The surface we are looking at belongs to the 4Fe-4S cluster-binding subunit of a molybdopterin oxidoreductase from Clostridia. Its strands offer leucine, valine and threonine side chains, a neighboring helix adds a tryptophan, and charged residues lie around this patch.

The target's sequence: MIKEIICDKCNKKCILGIDKYDDSIEVSGNLCNIGEEYANFKINNNKDIFTTLVRIKGANSNVISVKSTKPLDKKLWVECSKALSRLYVGAPMRQGDIVCKNILNTGVDIVSTKTMVRINK

Our starting point, a 94-residue minibinder: SLQEILLNVLAEVFNEYPDEYFEPLLILRAMINMYVSDPNMEKTVKDLKRLIKAKAKYAKREYKDEDPELYKIMIKTLKRLYKKMKKYIEENNQ

The two are predicted to dock like this:
């Protein structure tokens, strides 16, 4: 399994090949140690807390901010945004309320990051 | 932070415009979020400008002919993001 990235940490702009086995990562194409360190870092940082907006009804805003409960693979962020774009939640919402459970069958939940009270029923 | 600016600008846009553009604007946001969320990528005005230009090209390619109103909204959003994110980057480099 090989993925290519471009290292721009020096003037040489190496094209790095990445091969991932079980618990190890092999990096090739680097001309210096900085390229190898950069490639390892990018691979190990492919997940992060995902944040976005969800539509809400009954609040003083049309949207509420939400986040994943655990880091979520960045490859999934666009698809997660699409899935969440189809949802409406209703006020009131409290910070930490679950908005979507087990998004895209990842085992990761999406929760509200804000509290919003109900207005104008 | 840049992530907070991104969330706040998009929330403002969604409160200013009809609901019908929610999905394409959230997709645009997700693409930008991949960049701004990377703690190891140096966040400079030069790199921000490249990102904004790339997303403006995306918006033109996808929507200028198909949905000119959405295209205009995307361009306005990108300009607002650039202005606020540039200010943030400059304030944190002083």
């Amino acid at each position: 399994m090989i993925k290519e990235i471009i290292c721009d940490k020096c003037n040489k702009k190496c094209i790095l090949g990445i091969d991932k086995y079980d618990d190890s990562i092999e990096v090739s194409g680097n001309l210096c140690n900085i390229g190898e360190e950069y490639a390892n870092f990018k691979i190990n940082n492919n997940k992060d807390i995902f944040t976005t907006l969800v539509r809400i009804k009954g609040a003083n805003s049309n949207v509420i901010s939400v986040k994943s409960t655990k880091p979520l693979d960045k490859k999934l962020w666009v698809e997660c945004s699409k899935a969440l774009s189809r949802l409406y939640v209703g006020a009131p919402m409290r910070q930490g309320d679950i908005v979507c459970k087990n998004i895209l069958n990842t085992g990761v939940d999406i929760v509200s990051t804000k509290t919003m009270v109900r207005i104008n029923k | 932070s840049l992530q907070e600016i991104l969330l706040n600008v998009l929330a403002e846009v969604f409160n200013e415009y009809p609901d019908e553009y929610f999905e394409p604007l959230l997709i645009l946001r997700a693409m930008i979020n991949m960049y701004v969320s990377d703690p190891n990528m140096e966040k400079t005005v030069k790199d921000l400008k490249r990102l904004i230009k790339a997303k403006a090209k995306y918006a033109k390619r996808e929507y200028k002919d198909e949905d000119p109103e959405l295209y205009k909204i995307m361009i306005k959003t990108l300009k607002r993001l650039y202005k606020k994110m540039k200010k943030y980057i400059e304030e944190n480099n002083q």

The binder's first helix lies across target L53, while its second runs from target S85 toward W77. The structures and binding effects we will see are plausible, but all are predictions rather than measurements. Each variant adds one mutation to the working design, our best so far, and is compared with it.

## S37Y

We begin in helix 2 with S37Y, which is computed to be unfavorable. Like serine, tyrosine rests against target W77, and it also reaches target D48 and K74. Binder M34 loses its contact with W77, however, so the ring may be crowding out a useful neighbor.

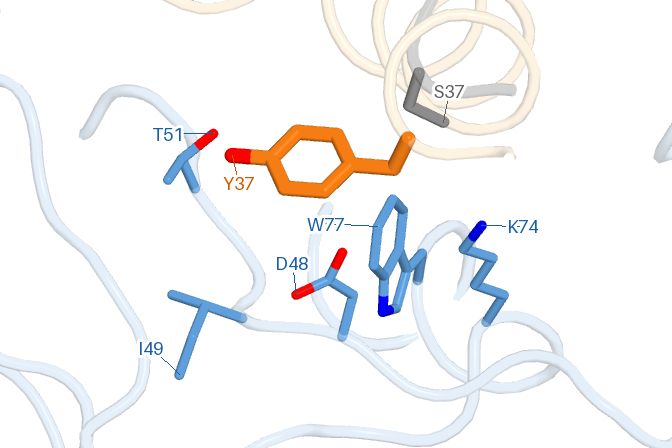
S37Y, with the old side chain gray, the new one orange, and target residues including D48, K74 and W77 blue. Only one of the repeated predictions is pictured each time, with dashes for its possible hydrogen bonds; the discussion ignores those that don't recur across predictions.

## L7F

In helix 1, L7F leaves the score essentially unchanged. Phenylalanine stays on target L53 but trades target T52 for S65, and nearby contacts rearrange. It looks like an even exchange, and leucine stays.

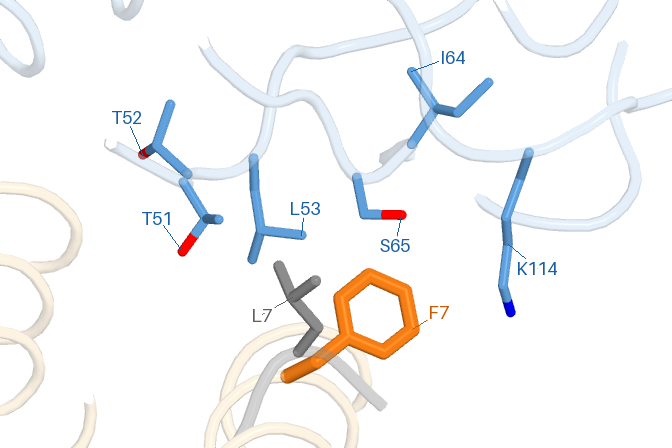
L7F beside target T52, L53 and S65.

## F14Y

F14Y, also in helix 1, is expected to give a weaker binder. Phenylalanine covers target L53 and V63 and makes a backbone hydrogen bond to target N62. Tyrosine gains target R55 but loses L53 and that bond, suggesting that its hydroxyl fits poorly in this nonpolar spot.

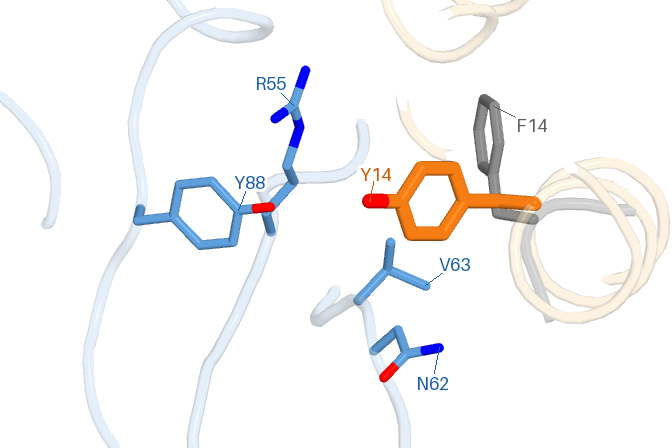
F14Y near target R55, N62 and V63, with the old binder laid onto the new pose.

## S37K

Back in helix 2, S37K is computed to be neutral. Lysine keeps serine's contact with target W77, adding a salt bridge to target D48 and a backbone hydrogen bond to target K74. The cost of ordering and desolvating a flexible side chain may cancel those gains.

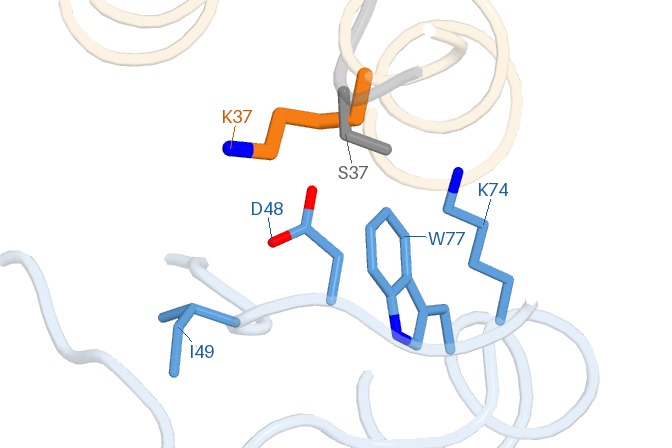
S37K with target D48, K74 and W77.

## Q3H

Near the start of helix 1, Q3H scores level with the working design. Neither glutamine nor histidine holds a lasting contact with the target, which fits the lack of effect.

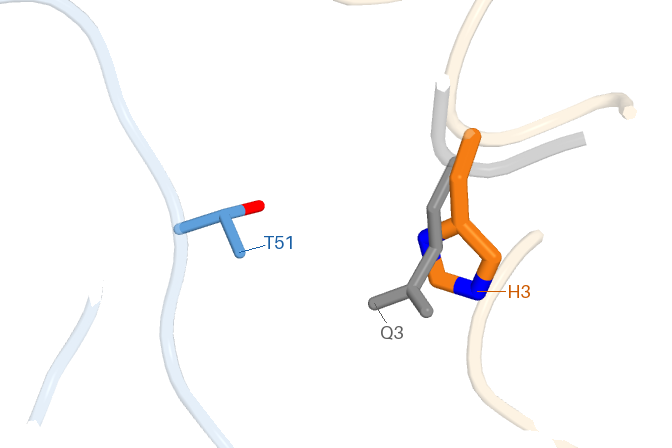
Q3H near target T51.

## M34Q

M34Q in helix 2 makes no appreciable difference to predicted binding. Methionine's packing against target W77 gives way to a hydrogen bond from glutamine to the backbone of target K74. One interaction apparently compensates for the other.

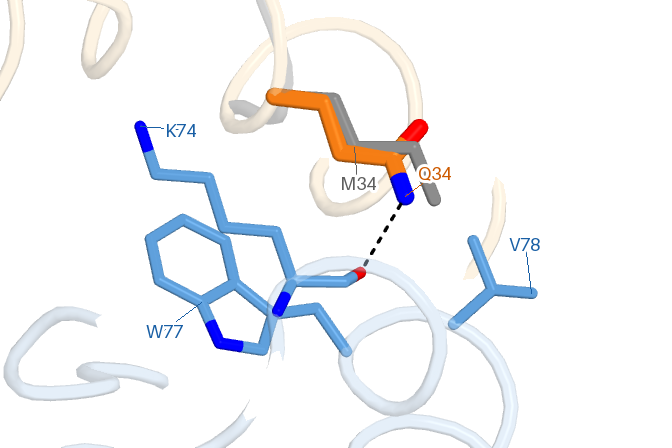
M34Q beside target K74, W77 and V78, with the old binder superimposed on the new pose.

## Q3Y

The Q3Y variant is inferior by the score. Tyrosine leans on target T51, whereas glutamine has no regular partner, so an extra contact is no guarantee of improvement.

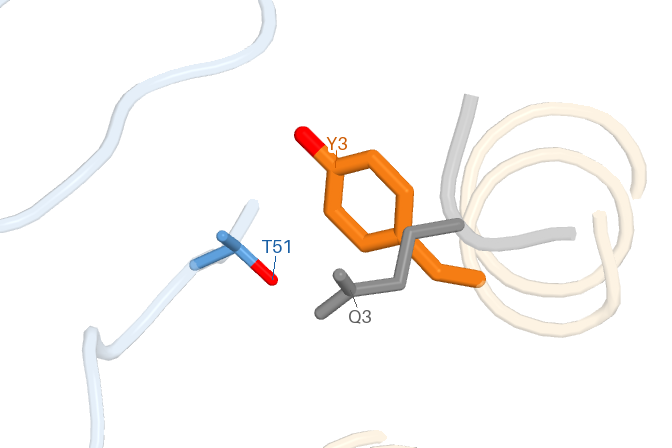
Q3Y alongside target T51.

## Q3F

With Q3F, we expect a weaker binder. Neither the old nor the new side chain settles on the target, so contacts offer no explanation. Taken with tyrosine, it suggests that this position tolerates large aromatic rings less well than the smaller histidine.

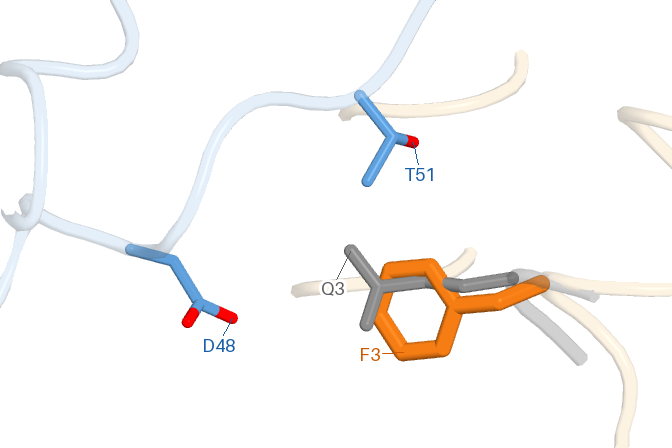
Q3F with target D48 and T51.

## M34I

M34I is computed to be favorable and joins the working design. Isoleucine keeps methionine's contact with target W77, and binder S37 gains a hydrogen bond to target K74. Since flexible methionine and glutamine perform alike here, a stiffer, branched hydrophobic side chain may seat helix 2 better against the tryptophan.

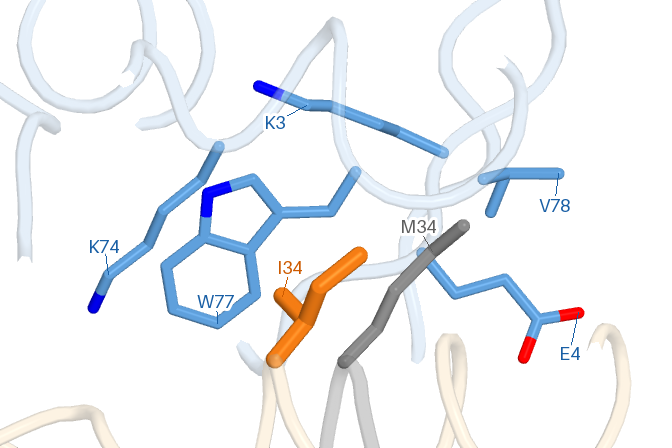
M34I among target K74, W77 and V78.

## F22G

Early in helix 2, F22G is expected to make a far weaker binder. Phenylalanine nestles among target V54, R55, V63 and S85, spanning strands and helix, and glycine holds none of them. The binder shifts, and its D19 loses the salt bridge to target R55. We can infer that this ring anchors the surrounding interface.

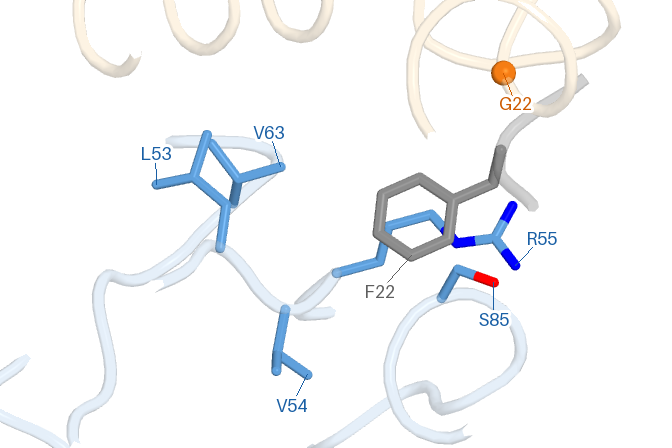
F22G facing target V54, R55, V63 and S85.

## R29H

Midway along helix 2, R29H is superior by the score, and we carry it forward. Arginine's hydrogen bonds to target T51 disappear, and histidine lies against target T52. Meanwhile binder L7 reaches T51, and binder N33 hydrogen-bonds to that threonine's backbone. The compact ring perhaps lets its neighbors settle onto the strand.

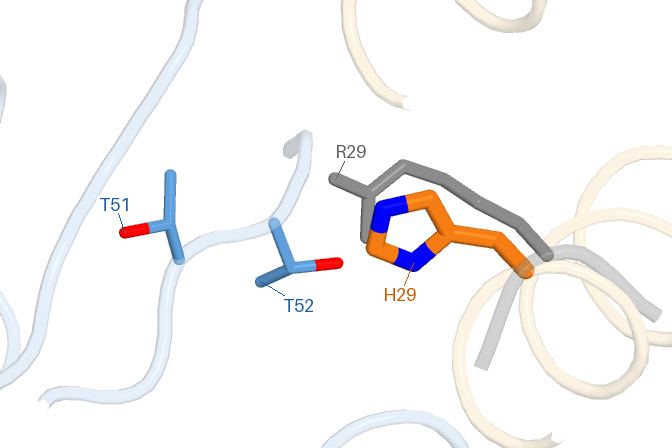
R29H beside target T51 and T52.

## N40Y

In the loop after helix 2, N40Y is neutral by the score. Asparagine has no persistent target contact in the working design, and the larger tyrosine finds none either.

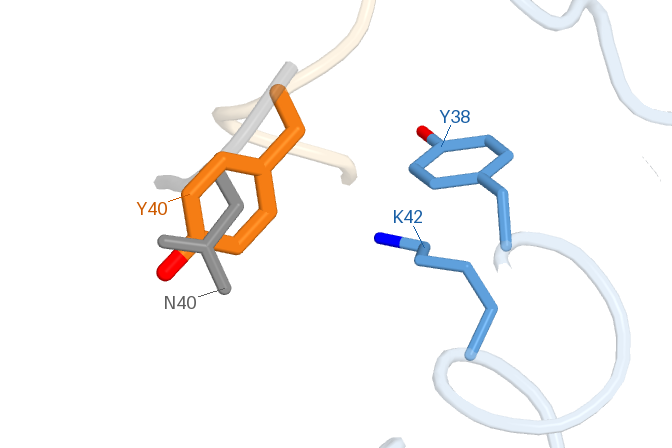
N40Y near target Y38 and K42.

## N40D

At the same position, N40D is expected to bind about as well as the working design. Unlike asparagine, aspartate forms a salt bridge with target K42, but competition from water may leave such a pair worth little.

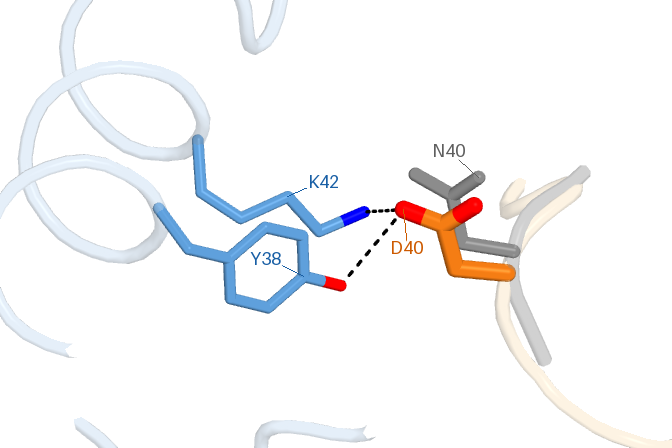
N40D with target Y38 and K42, the old binder overlaid on the new pose.

## D38Y

D38Y, in the same loop, brings no real computed change. Aspartate's salt bridge to target K42 is replaced by tyrosine packing against target K42, N45 and K74. Either chemistry seems acceptable, and aspartate remains.

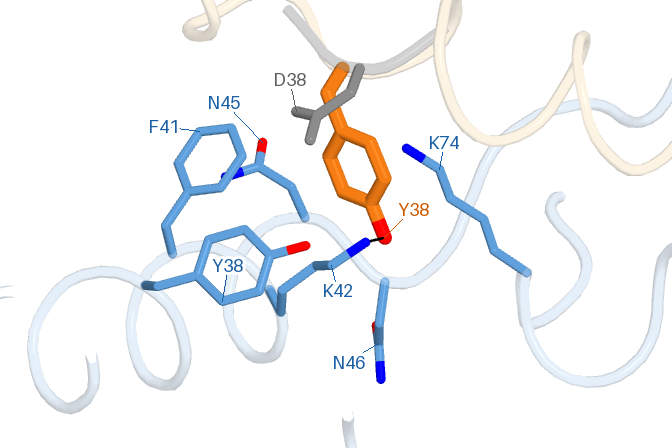
Binder D38Y among target K42, N45 and K74.

## E23D

Returning to helix 2, E23D is computed to be unfavorable. Glutamate touches target S85 and pairs with target R86. Aspartate adds a hydrogen bond to S85 but loses the salt bridge, probably because it is one carbon shorter. Binder L7 also slips off target T51.

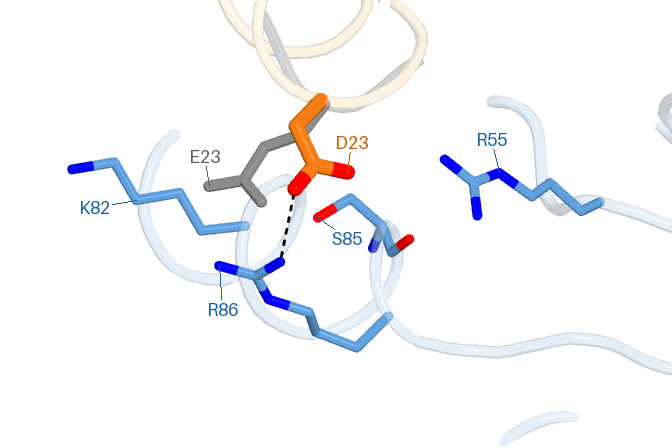
E23D beside target S85 and R86.

## E23W

By the score, E23W is inferior to the working design. Tryptophan spreads over target K82 and S85 but cannot form glutamate's salt bridge with target R86. Both substitutions here lose that pairing, suggesting that charge and reach matter together.

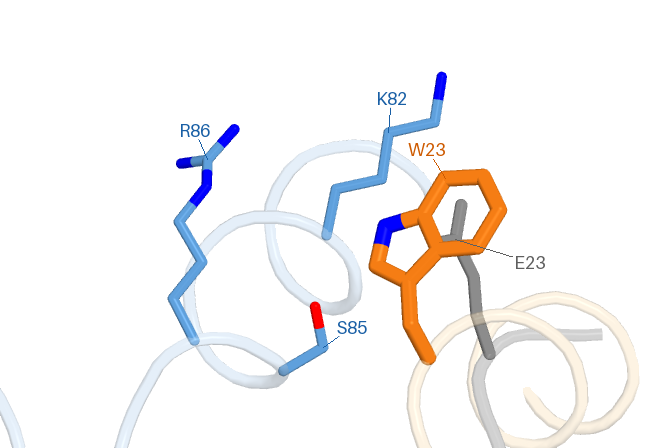
E23W with target K82, S85 and R86.

## L10F

L10F in helix 1 is expected to give a stronger binder, and it enters the working design. Leucine and phenylalanine both only graze target L53, so the contacts do not explain the gain. Better packing within the binder is one possibility.

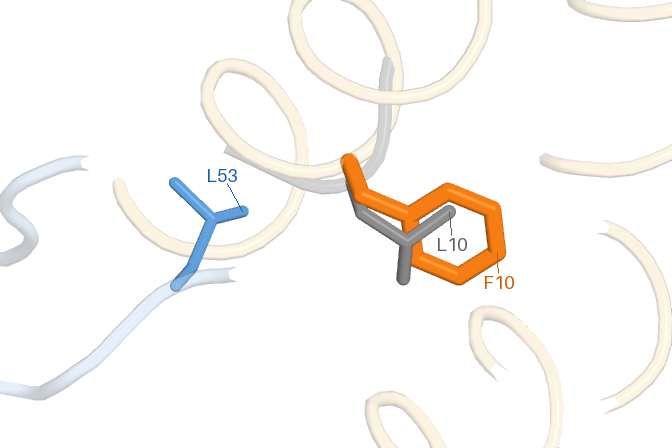
L10F near target L53.

## A54L

Over in helix 3, A54L leaves predicted binding where it was. Alanine just brushes target I15, and leucine makes no sustained contact. The salt bridge between binder D38 and target K42 also goes, at no evident cost.

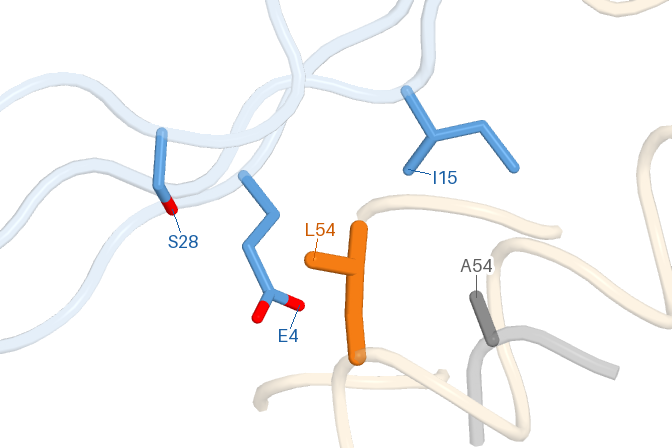
A54L with target E4, I15 and S28.

## M41K

The loop mutation M41K is computed to be neutral. Methionine rests on target I6, whereas lysine finds no stable partner. The binder shifts and its D38 parts from target K42, so this edge appears forgiving. Methionine stays.

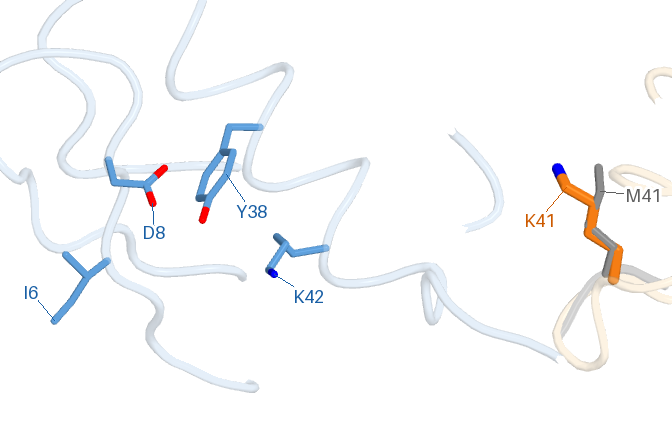
M41K near target I6, D8 and K42.

## What the target wants

The best design overall carries L10F/R29H/M34I and is expected to be a far stronger binder than the start, with a confidently predicted interface.

Its sequence: SLQEILLNVFAEVFNEYPDEYFEPLLILHAMINIYVSDPNMEKTVKDLKRLIKAKAKYAKREYKDEDPELYKIMIKTLKRLYKKMKKYIEENNQ

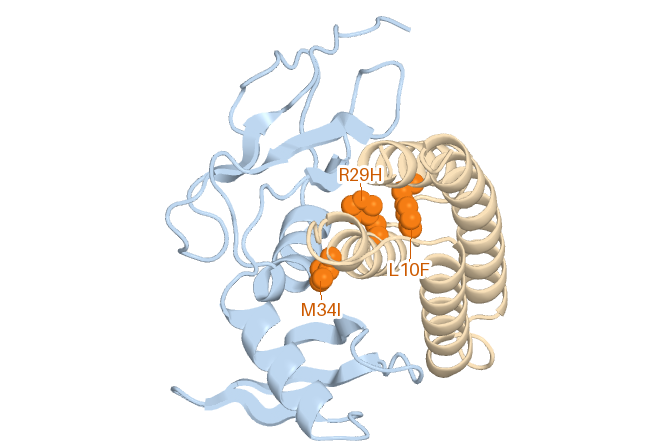
The whole final complex, with the target pale blue, the binder pale orange, and side chains that differ from the start as orange spheres.

The predictions favor a nonpolar center built on two binder phenylalanines: F22 between the target's strands and helix, and F14 over target L53 and V63. Along helix 2, they prefer a compact histidine at 29 against target T52 and a branched isoleucine at 34 against target W77. They also favor phenylalanine at binder position 10, for unclear reasons, and glutamate at 23, although its salt bridge to target R86 does not persist in the final model. Binder N15 and D19 supply polar contacts to target N62 and R55, respectively, but no variant tests them directly.

Above all, the predictions argue against stripping the side chain from binder position 22. They also disfavor a hydroxyl on the ring at 14, aspartate or tryptophan at 23, tyrosine at 37, and phenylalanine or tyrosine at 3. The loop after helix 2 accepts varied chemistry, but extra salt bridges in and beside it bring no predicted gain.